# An antibody Fv against a DUF1330 protein, swap by swap

We begin with an antibody Fv that sits across a helix and a neighbouring strand of its target, a DUF1330 domain-containing protein from Actinomycetota. All the structures and binding effects here are computed, not measured at the bench.

The target: MTGLNVESDPLAKLVTRAGDGAIIVVNLVRLQPGKEEAHQSYLDAVGPILARHGGLPSYAGESLGTLIGEEHWDRVAITHYPSTQALHNFVTDPEFVALAPLRHDALEAGVVHVFRAP

The starting design: VH: QVELVQSGAEVKKPGESLKISCKGSGYNFADSQVGWVRQAPGKGLEWMGIIQPIADLPRYSPSFQGQVTISADKSISTAYLQWSSLKASDTAMYYCARRSPEYGFTALAYWGQGTLVTVSS VL: DIALTQPASVSGSPGQSITISCTGTSSNPGLYITFSWYQQHPGKAPKLMIYEDSNRRSGVSNRFSGSKSGNTASLTISGLQAEDEADYYCSSYDWSDSSWVFGGGTKLTVL

Predicted structure:
């Protein structure tokens, strides 16, 4: 998934695989040149929205570089959710959906990976 | 040469409205965030809120939500802090501040000189 | 939510080293708290001294250093000078509500 928006079919598959369990969501992004502040403004707008859906940001940071491989990313954000339902409620929140133009303006590329929480 | 220059001191009465300003220069104002910090006389620093001017998207500290309005006019590189009805407890120094990629996004690297607002009956 | 606790005052003599502590607490277990430090002289705006726990702002004397152990940050000023007398604030960014949090401030007196 290299797109900038959440698609409904992949989300439904994640719900099936995760069941009721807690999840970790890893967001890797590559920024358009000079868009570091614009992207931070987007993240600032997103933070309260994800929090009211039970999302707990645990880490975010700038890349120091790629140790192994050809792939390059500029930033990572790691967020815990109590369930895939919480993630679904967040990504479908109209306030979050309305921020998509700000995200698209800042990003060259992004991926979101979902893992079981320990 | 990043500069934040604030409007001058204000002396007001309770119930009056007020709009103070913070003009930014030396950077891309429209893409940058500008925040506001309050300091009551003899007290500590309090975060009030922030705006990104190009998006016209203010966000407020819970303590100040509904108490003030934060806005910007990107055409003149100016952010504003506004009260519709001042209270004596609004007497404070008000600073504008911004983050910068050079110093990371968890720090407020640049500050205006402050605007003293005095509200007395 | 992040809360930052600082001592109200510290003091030292010229030439000594002093340390100002700042303890962060959060309702989000596992949250990584990153600290900044500001110096404020009377009647002046705060000045960023230390960012991201231990990095000095360009132009800040190497007498100022920051460190962190767990969720307690420390600002150490070595070779204390009269001009170091000021209020010092720690700060952190709360990612869950996208806001800055400040400690209550520490008044440094140089005796």
């Amino acid at each position: 998934m290299t797109g900038l928006n959440v698609e409904s079919d992949p989300l439904a598959k994640l719900v099936t695989r995760a069941g009721d369990g807690a999840i970790i969501v890893v967001n890797l992004v590559r920024l358009q040149p000079g868009k570091e502040e614009a992207h931070q403004s987007y993240l600032d707008a997103v933070g309260p929205i994800l929090a009211r859906h039970g999302g707990l940001p645990s880490y975010a940071g700038e890349s120091l570089g790629t140790l192994i491989g050809e792939e390059h990313w500029d930033r990572v954000a790691i967020t815990h959710y109590p369930s895939t339902q919480a993630l679904h409620n967040f990504v479908t929140d109209p306030e979050f959906v309305a921020l998509a133009p700000l995200r698209h303006d800042a990003l060259e590329a992004g991926v979101v990976h979902v893992f079981r929480a320990p | 040469q990043v500069e934040l220059v604030q409007s001058g001191a204000e002396v007001k009465k309770p119930g009056e409205s007020l709009k103070i300003s913070c003009k930014g220069s030396g950077y891309n104002f429209a893409d940058s965030q500008v925040g506001w910090v309050r300091q009551a006389p003899g007290k500590g620093l309090e975060w009030m809120g922030i705006i990104q001017p190009i998006a016209d998207l203010p966000r407020y500290s819970p303590s100040f939500q509904g108490q003030v309005t934060i806005s910007a006019d990107k055409s003149i590189s100016t952010a504003y802090l506004q009260w519709s009805s001042l209270k004596a407890s609004d007497t404070a120094m008000y600073y504008c501040a911004r983050r910068s990629p050079e110093y990371g996004f968890t720090a407020l690297a640049y500050w205006g000189q402050g605007t003293l607002v005095t509200v007395s009956s | 939510d992040i809360a930052l606790t600082q001592p109200a005052s510290v003091s030292g003599s010229p030439g000594q080293s002093i340390t100002i502590s700042c303890t962060g607490t959060s309702s989000n277990p596992g949250l990584y708290i990153t600290f900044s430090w500001y110096q404020q002289h009377p009647g002046k705006a705060p000045k960023l001294m230390i960012y991201e726990d231990s990095n000095r702002r360009s132009g800040v004397s190497n007498r100022f250093s920051g460190s962190k152990s767990g969720n307690t940050a420390s600002l150490t000023i070595s070779g204390l000078q009269a001009e170091d007398e000021a209020d010092y604030y720690c700060s952190s960014y709360d990612w869950s509500d996208s806001s800055w949090v400040f400690g209550g401030g520490t008044k440094l007196t140089v005796l």

Binder residues carry H: for the heavy chain or L: for the light, and residues without a prefix belong to the target. Numbering runs sequentially along each chain and follows no antibody scheme.

The helix presents the acidic residues E37 and D44. E37 takes a hydrogen bond from H:S32 and a salt bridge from H:R98. D44 pairs with H:R99 and hydrogen-bonds to H:Q33 and L:Y93, while L:S98 bonds to its backbone. Along the same helix, H:F105 covers E36, E37 and Q40, H:Q52 rests on S41, and H:R59 meets P48. Over on the strand, L:N28 lies against L56, and L:L31 and L:W95 against P57.

## The heavy chain along the helix

Each variant is compared with the best design so far, which we call the baseline. We first assess H:S32N, and the predicted verdict is detrimental. In CDR-H1, the serine offers its hydroxyl to E37. Asparagine can donate a hydrogen bond too, but it is larger and may not suit the same spacing. That remains a guess, since this variant cannot be placed reliably on the target. We keep serine.

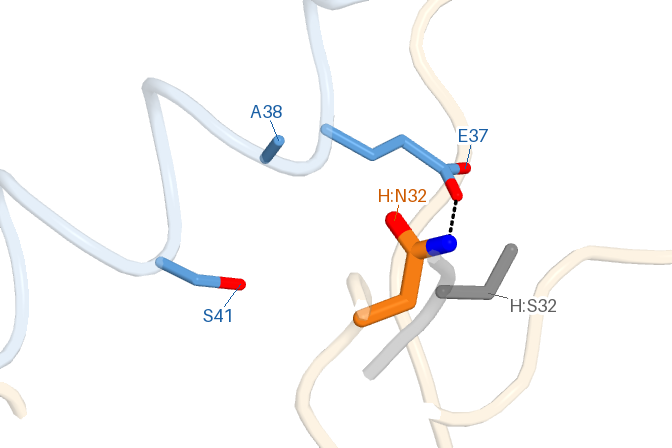
The H:S32N swap beside E37, A38 and S41, with the old side chain in gray, the new one in orange and target residues in blue. Only one of the repeated predictions is pictured each time, with dashes for its possible hydrogen bonds; only those that persist from model to model count as bonds in the text.

For H:L57I, we examine predicted binding and find rough parity with the baseline. This CDR-H2 leucine only grazes A45, and isoleucine makes no lasting contact with the target. There seems to be little to lose here, and leucine stays.

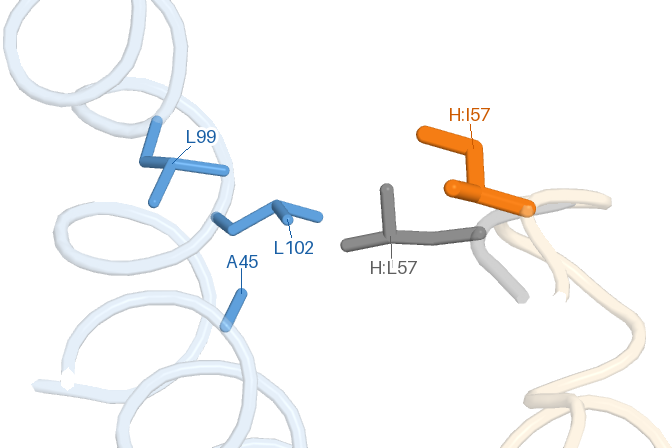
The H:L57I swap, shown with A45, L99 and L102.

## The light chain, between helix and strand

Built from the same baseline, L:W95V is predicted to bind neither more strongly nor more weakly. The CDR-L3 tryptophan lies against P57 and A60, whereas valine reaches only P57. Apparently the big ring and its reach to A60 bring little net benefit. The baseline is unchanged.

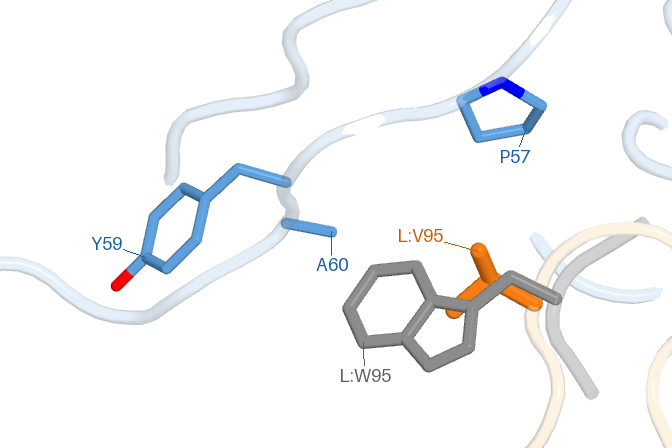
The L:W95V swap near P57, Y59 and A60.

Next comes L:Y93N, which the prediction judges detrimental. Tyrosine reaches from CDR-L3 to hydrogen-bond with D44. The variant gives no trustworthy structure, but a reasonable inference is that asparagine, though polar, is too short to span that distance. Tyrosine stays.

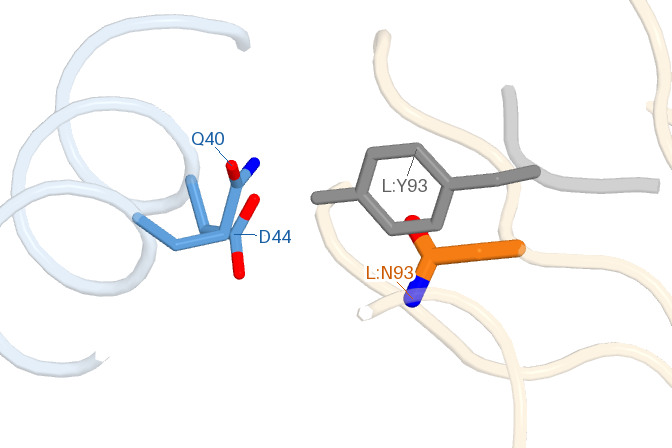
The L:Y93N swap with Q40 and D44.

When we examine L:W95P, the result is a large gain in predicted binding. Proline keeps the P57 contact and gives up A60, just as valine does, so those contacts do not explain the difference. Proline also restricts the backbone, and it may hold CDR-L3 in a shape that suits the target. Elsewhere, H:Q33 moves its hydrogen bond from D44 to the backbone of E37, and L:S98 loses touch with P48. This variant becomes the baseline.

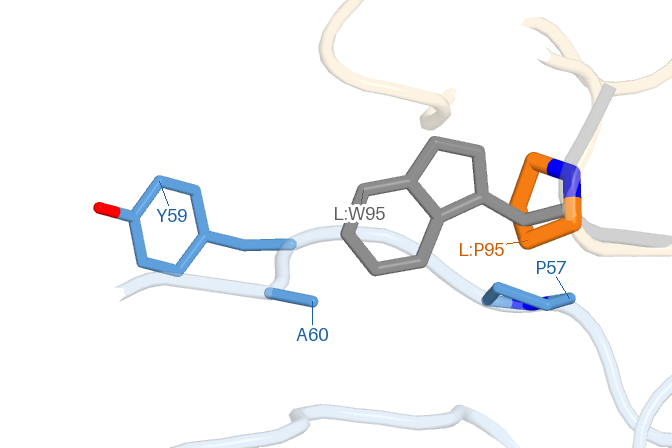
The L:W95P swap near P57, Y59 and A60.

On that new baseline we build L:L31I, and it is modelled as the weaker binder. Both side chains merely brush P57 and S58 from CDR-L1, so the local contacts offer no explanation. Across the interface, H:Q33 leaves the E37 backbone and returns to D44. Branching closer to the backbone might shift how the Fv sits. We keep leucine.

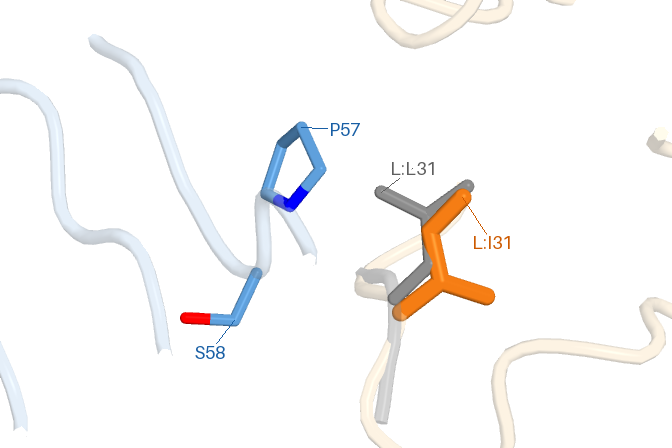
The L:L31I swap alongside P57 and S58.

## Around the rim of the site

For H:D31V, the computed verdict is strongly detrimental. In the baseline, this CDR-H1 aspartate forms a salt bridge with K35, rests against A38 and bonds to S41 through its backbone. It also lies near the like charge of the target's D105. Valine would relieve that repulsion but cannot pair with K35, and the variant has no dependable placement. The aspartate seems to contribute much more than its acidic neighbour costs, though we cannot separate charge from shape.

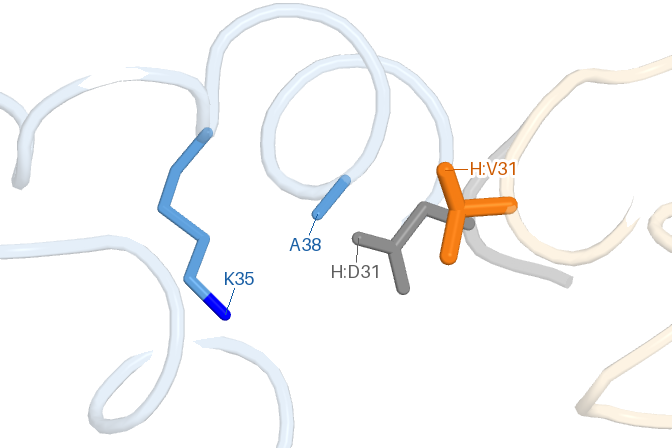
The H:D31V swap with K35 and A38.

Turning to H:R59K, we find a loss in predicted binding relative to the baseline. The CDR-H2 arginine hydrogen-bonds to the backbone of D44 and lies against D44 and P48. Lysine keeps the charge but touches A45 instead, and H:Q33 again trades the E37 backbone for D44. Positive charge alone appears insufficient, and either the lost bond or the lost packing could matter. Arginine stays.

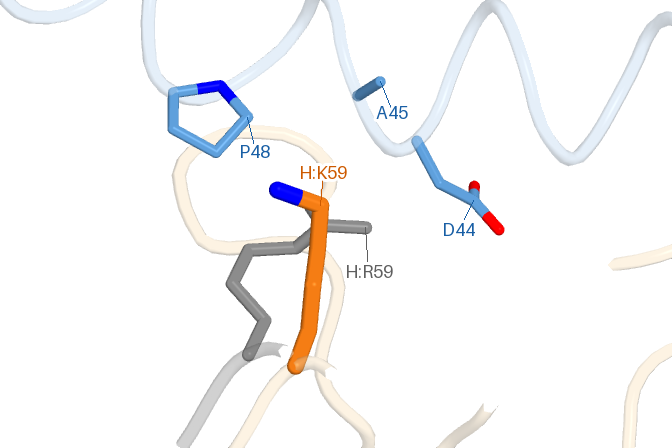
The H:R59K swap beside D44, A45 and P48.

L:P95T, made from the baseline, is predicted to be by far the weaker binder. Proline sits against P57, while threonine's contacts are too uncertain to read. Like tryptophan and valine, threonine lacks the ring that constrains the backbone, which fits the idea that loop shape matters here. It also brings a hydroxyl to a nonpolar contact. We keep proline.

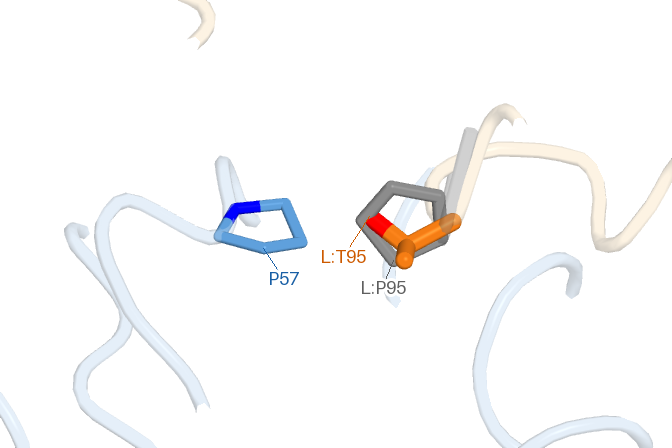
The L:P95T swap next to P57.

## The middle of the helix

We assess H:Q33T, and the predicted effect is beneficial. Glutamine, in CDR-H1, bonds to S41 and the backbone of E37. Threonine bonds to S41 and D44, and H:I54 now settles against L102. Reaching D44 is unlikely to be the whole story, because glutamine also does so in variants that fare worse. The shorter side chain may serve S41 and D44 together while letting the heavy chain sit more snugly. We carry H:Q33T forward with L:W95P.

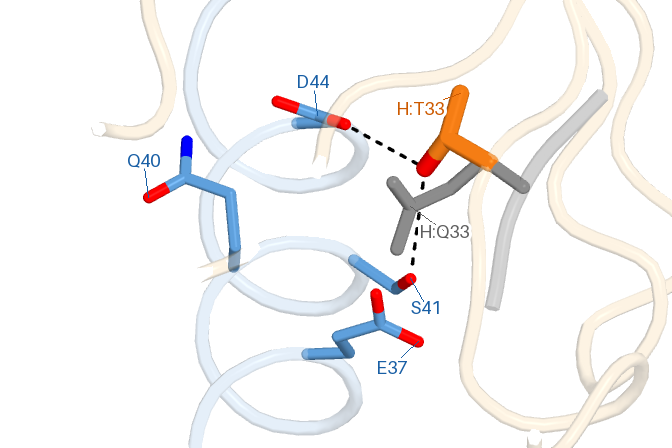
The H:Q33T swap among E37, Q40, S41 and D44.

Examining H:Q52I, we get a gain in computed binding over that baseline. This CDR-H2 glutamine lies against S41 and D44 without hydrogen-bonding to either. Isoleucine keeps that packing and adds A45, so a nonpolar side chain plausibly suits the spot better than an amide. In addition, the backbone of H:T33 now bonds to S41, and L:S98 regains P48. The swap joins the baseline.

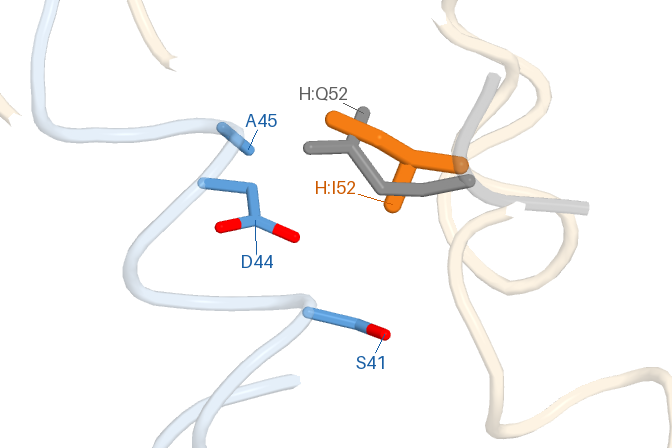
The H:Q52I swap with S41, D44 and A45.

## The flanks of the helix

We build H:R59L from this baseline, and its expected binding is about as strong. Here arginine bonds to the backbone of A45 and leans on P48. Leucine keeps only the P48 contact, and L:S98 slips away from that residue. The charge and hydrogen bond therefore look dispensable, at least when a nonpolar side chain covers P48. With no clear gain, arginine remains.

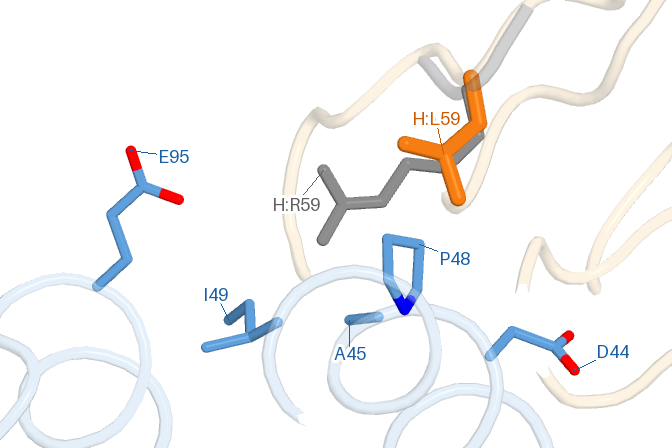
The H:R59L swap, shown with D44, A45, P48, I49 and E95.

For H:F105H, the predicted verdict is inconsequential. Phenylalanine in CDR-H3 spreads over E36, E37, Q40 and R75, while histidine retains only Q40. The shrinking footprint does not explain the tie. Perhaps a more polar ring is comfortable enough among these charged residues to offset the lost packing. We keep phenylalanine.

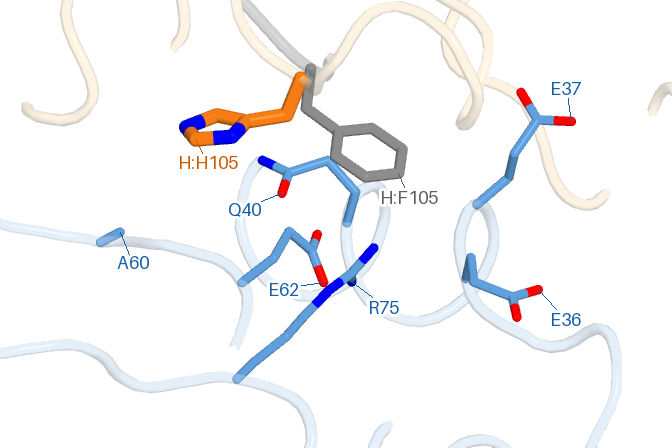
The H:F105H swap among E36, E37, Q40, A60, E62 and R75.

H:R59I, built from the same baseline, is modelled as neither the stronger nor the weaker binder. Like leucine, isoleucine holds P48 and gives up the bond to the A45 backbone, and L:S98 again loses P48. Meanwhile H:D31 gains a salt bridge with K35, and H:F105 reaches E62. Arginine, leucine and isoleucine all touch P48 and lysine does not, which suggests that this packing is what counts, although lysine is judged on an earlier baseline. Arginine stays.

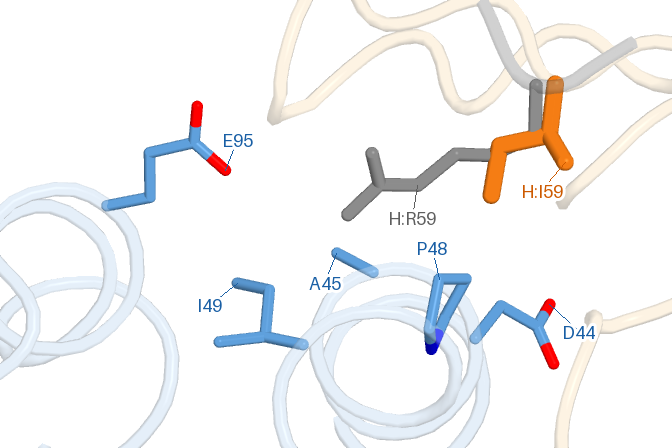
The H:R59I swap, shown with D44, A45, P48, I49 and E95.

## The interface as a whole

The best design of the series is L:W95P + H:Q33T + H:Q52I. It is predicted to bind far better than the start, and its interface is modelled with confidence.

Its sequence: VH: QVELVQSGAEVKKPGESLKISCKGSGYNFADSTVGWVRQAPGKGLEWMGIIIPIADLPRYSPSFQGQVTISADKSISTAYLQWSSLKASDTAMYYCARRSPEYGFTALAYWGQGTLVTVSS VL: DIALTQPASVSGSPGQSITISCTGTSSNPGLYITFSWYQQHPGKAPKLMIYEDSNRRSGVSNRFSGSKSGNTASLTISGLQAEDEADYYCSSYDPSDSSWVFGGGTKLTVL

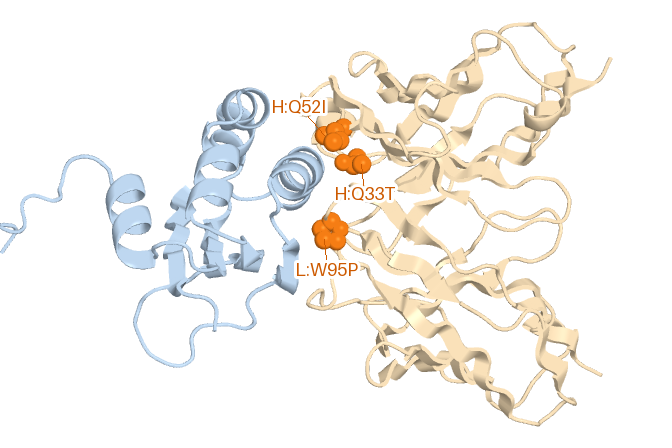
The whole final complex, with the target in pale blue, the binder in pale orange and the side chains from L:W95P + H:Q33T + H:Q52I as orange spheres.

So what does this target want? The predictions favor polar partners of the right length for E37, S41 and D44: serine at H:32, threonine at H:33 and tyrosine at L:93. H:R98 and H:R99 supply the salt bridges to the acids, though no variant tests them. At the rim, aspartate is strongly preferred to valine at H:31, even though its bridge to K35 comes and goes.

Beside this polar centre, the predictions favor nonpolar packing: isoleucine at H:52 reaching A45, a side chain at H:59 that covers P48, and proline at L:95 against P57. There is some latitude at H:57 for isoleucine and at H:105 for histidine.

They argue against asparagine at H:32 or L:93 and against giving up the proline at L:95. They also caution against assuming that a conservative swap is safe, since both H:R59K and L:L31I lower predicted binding.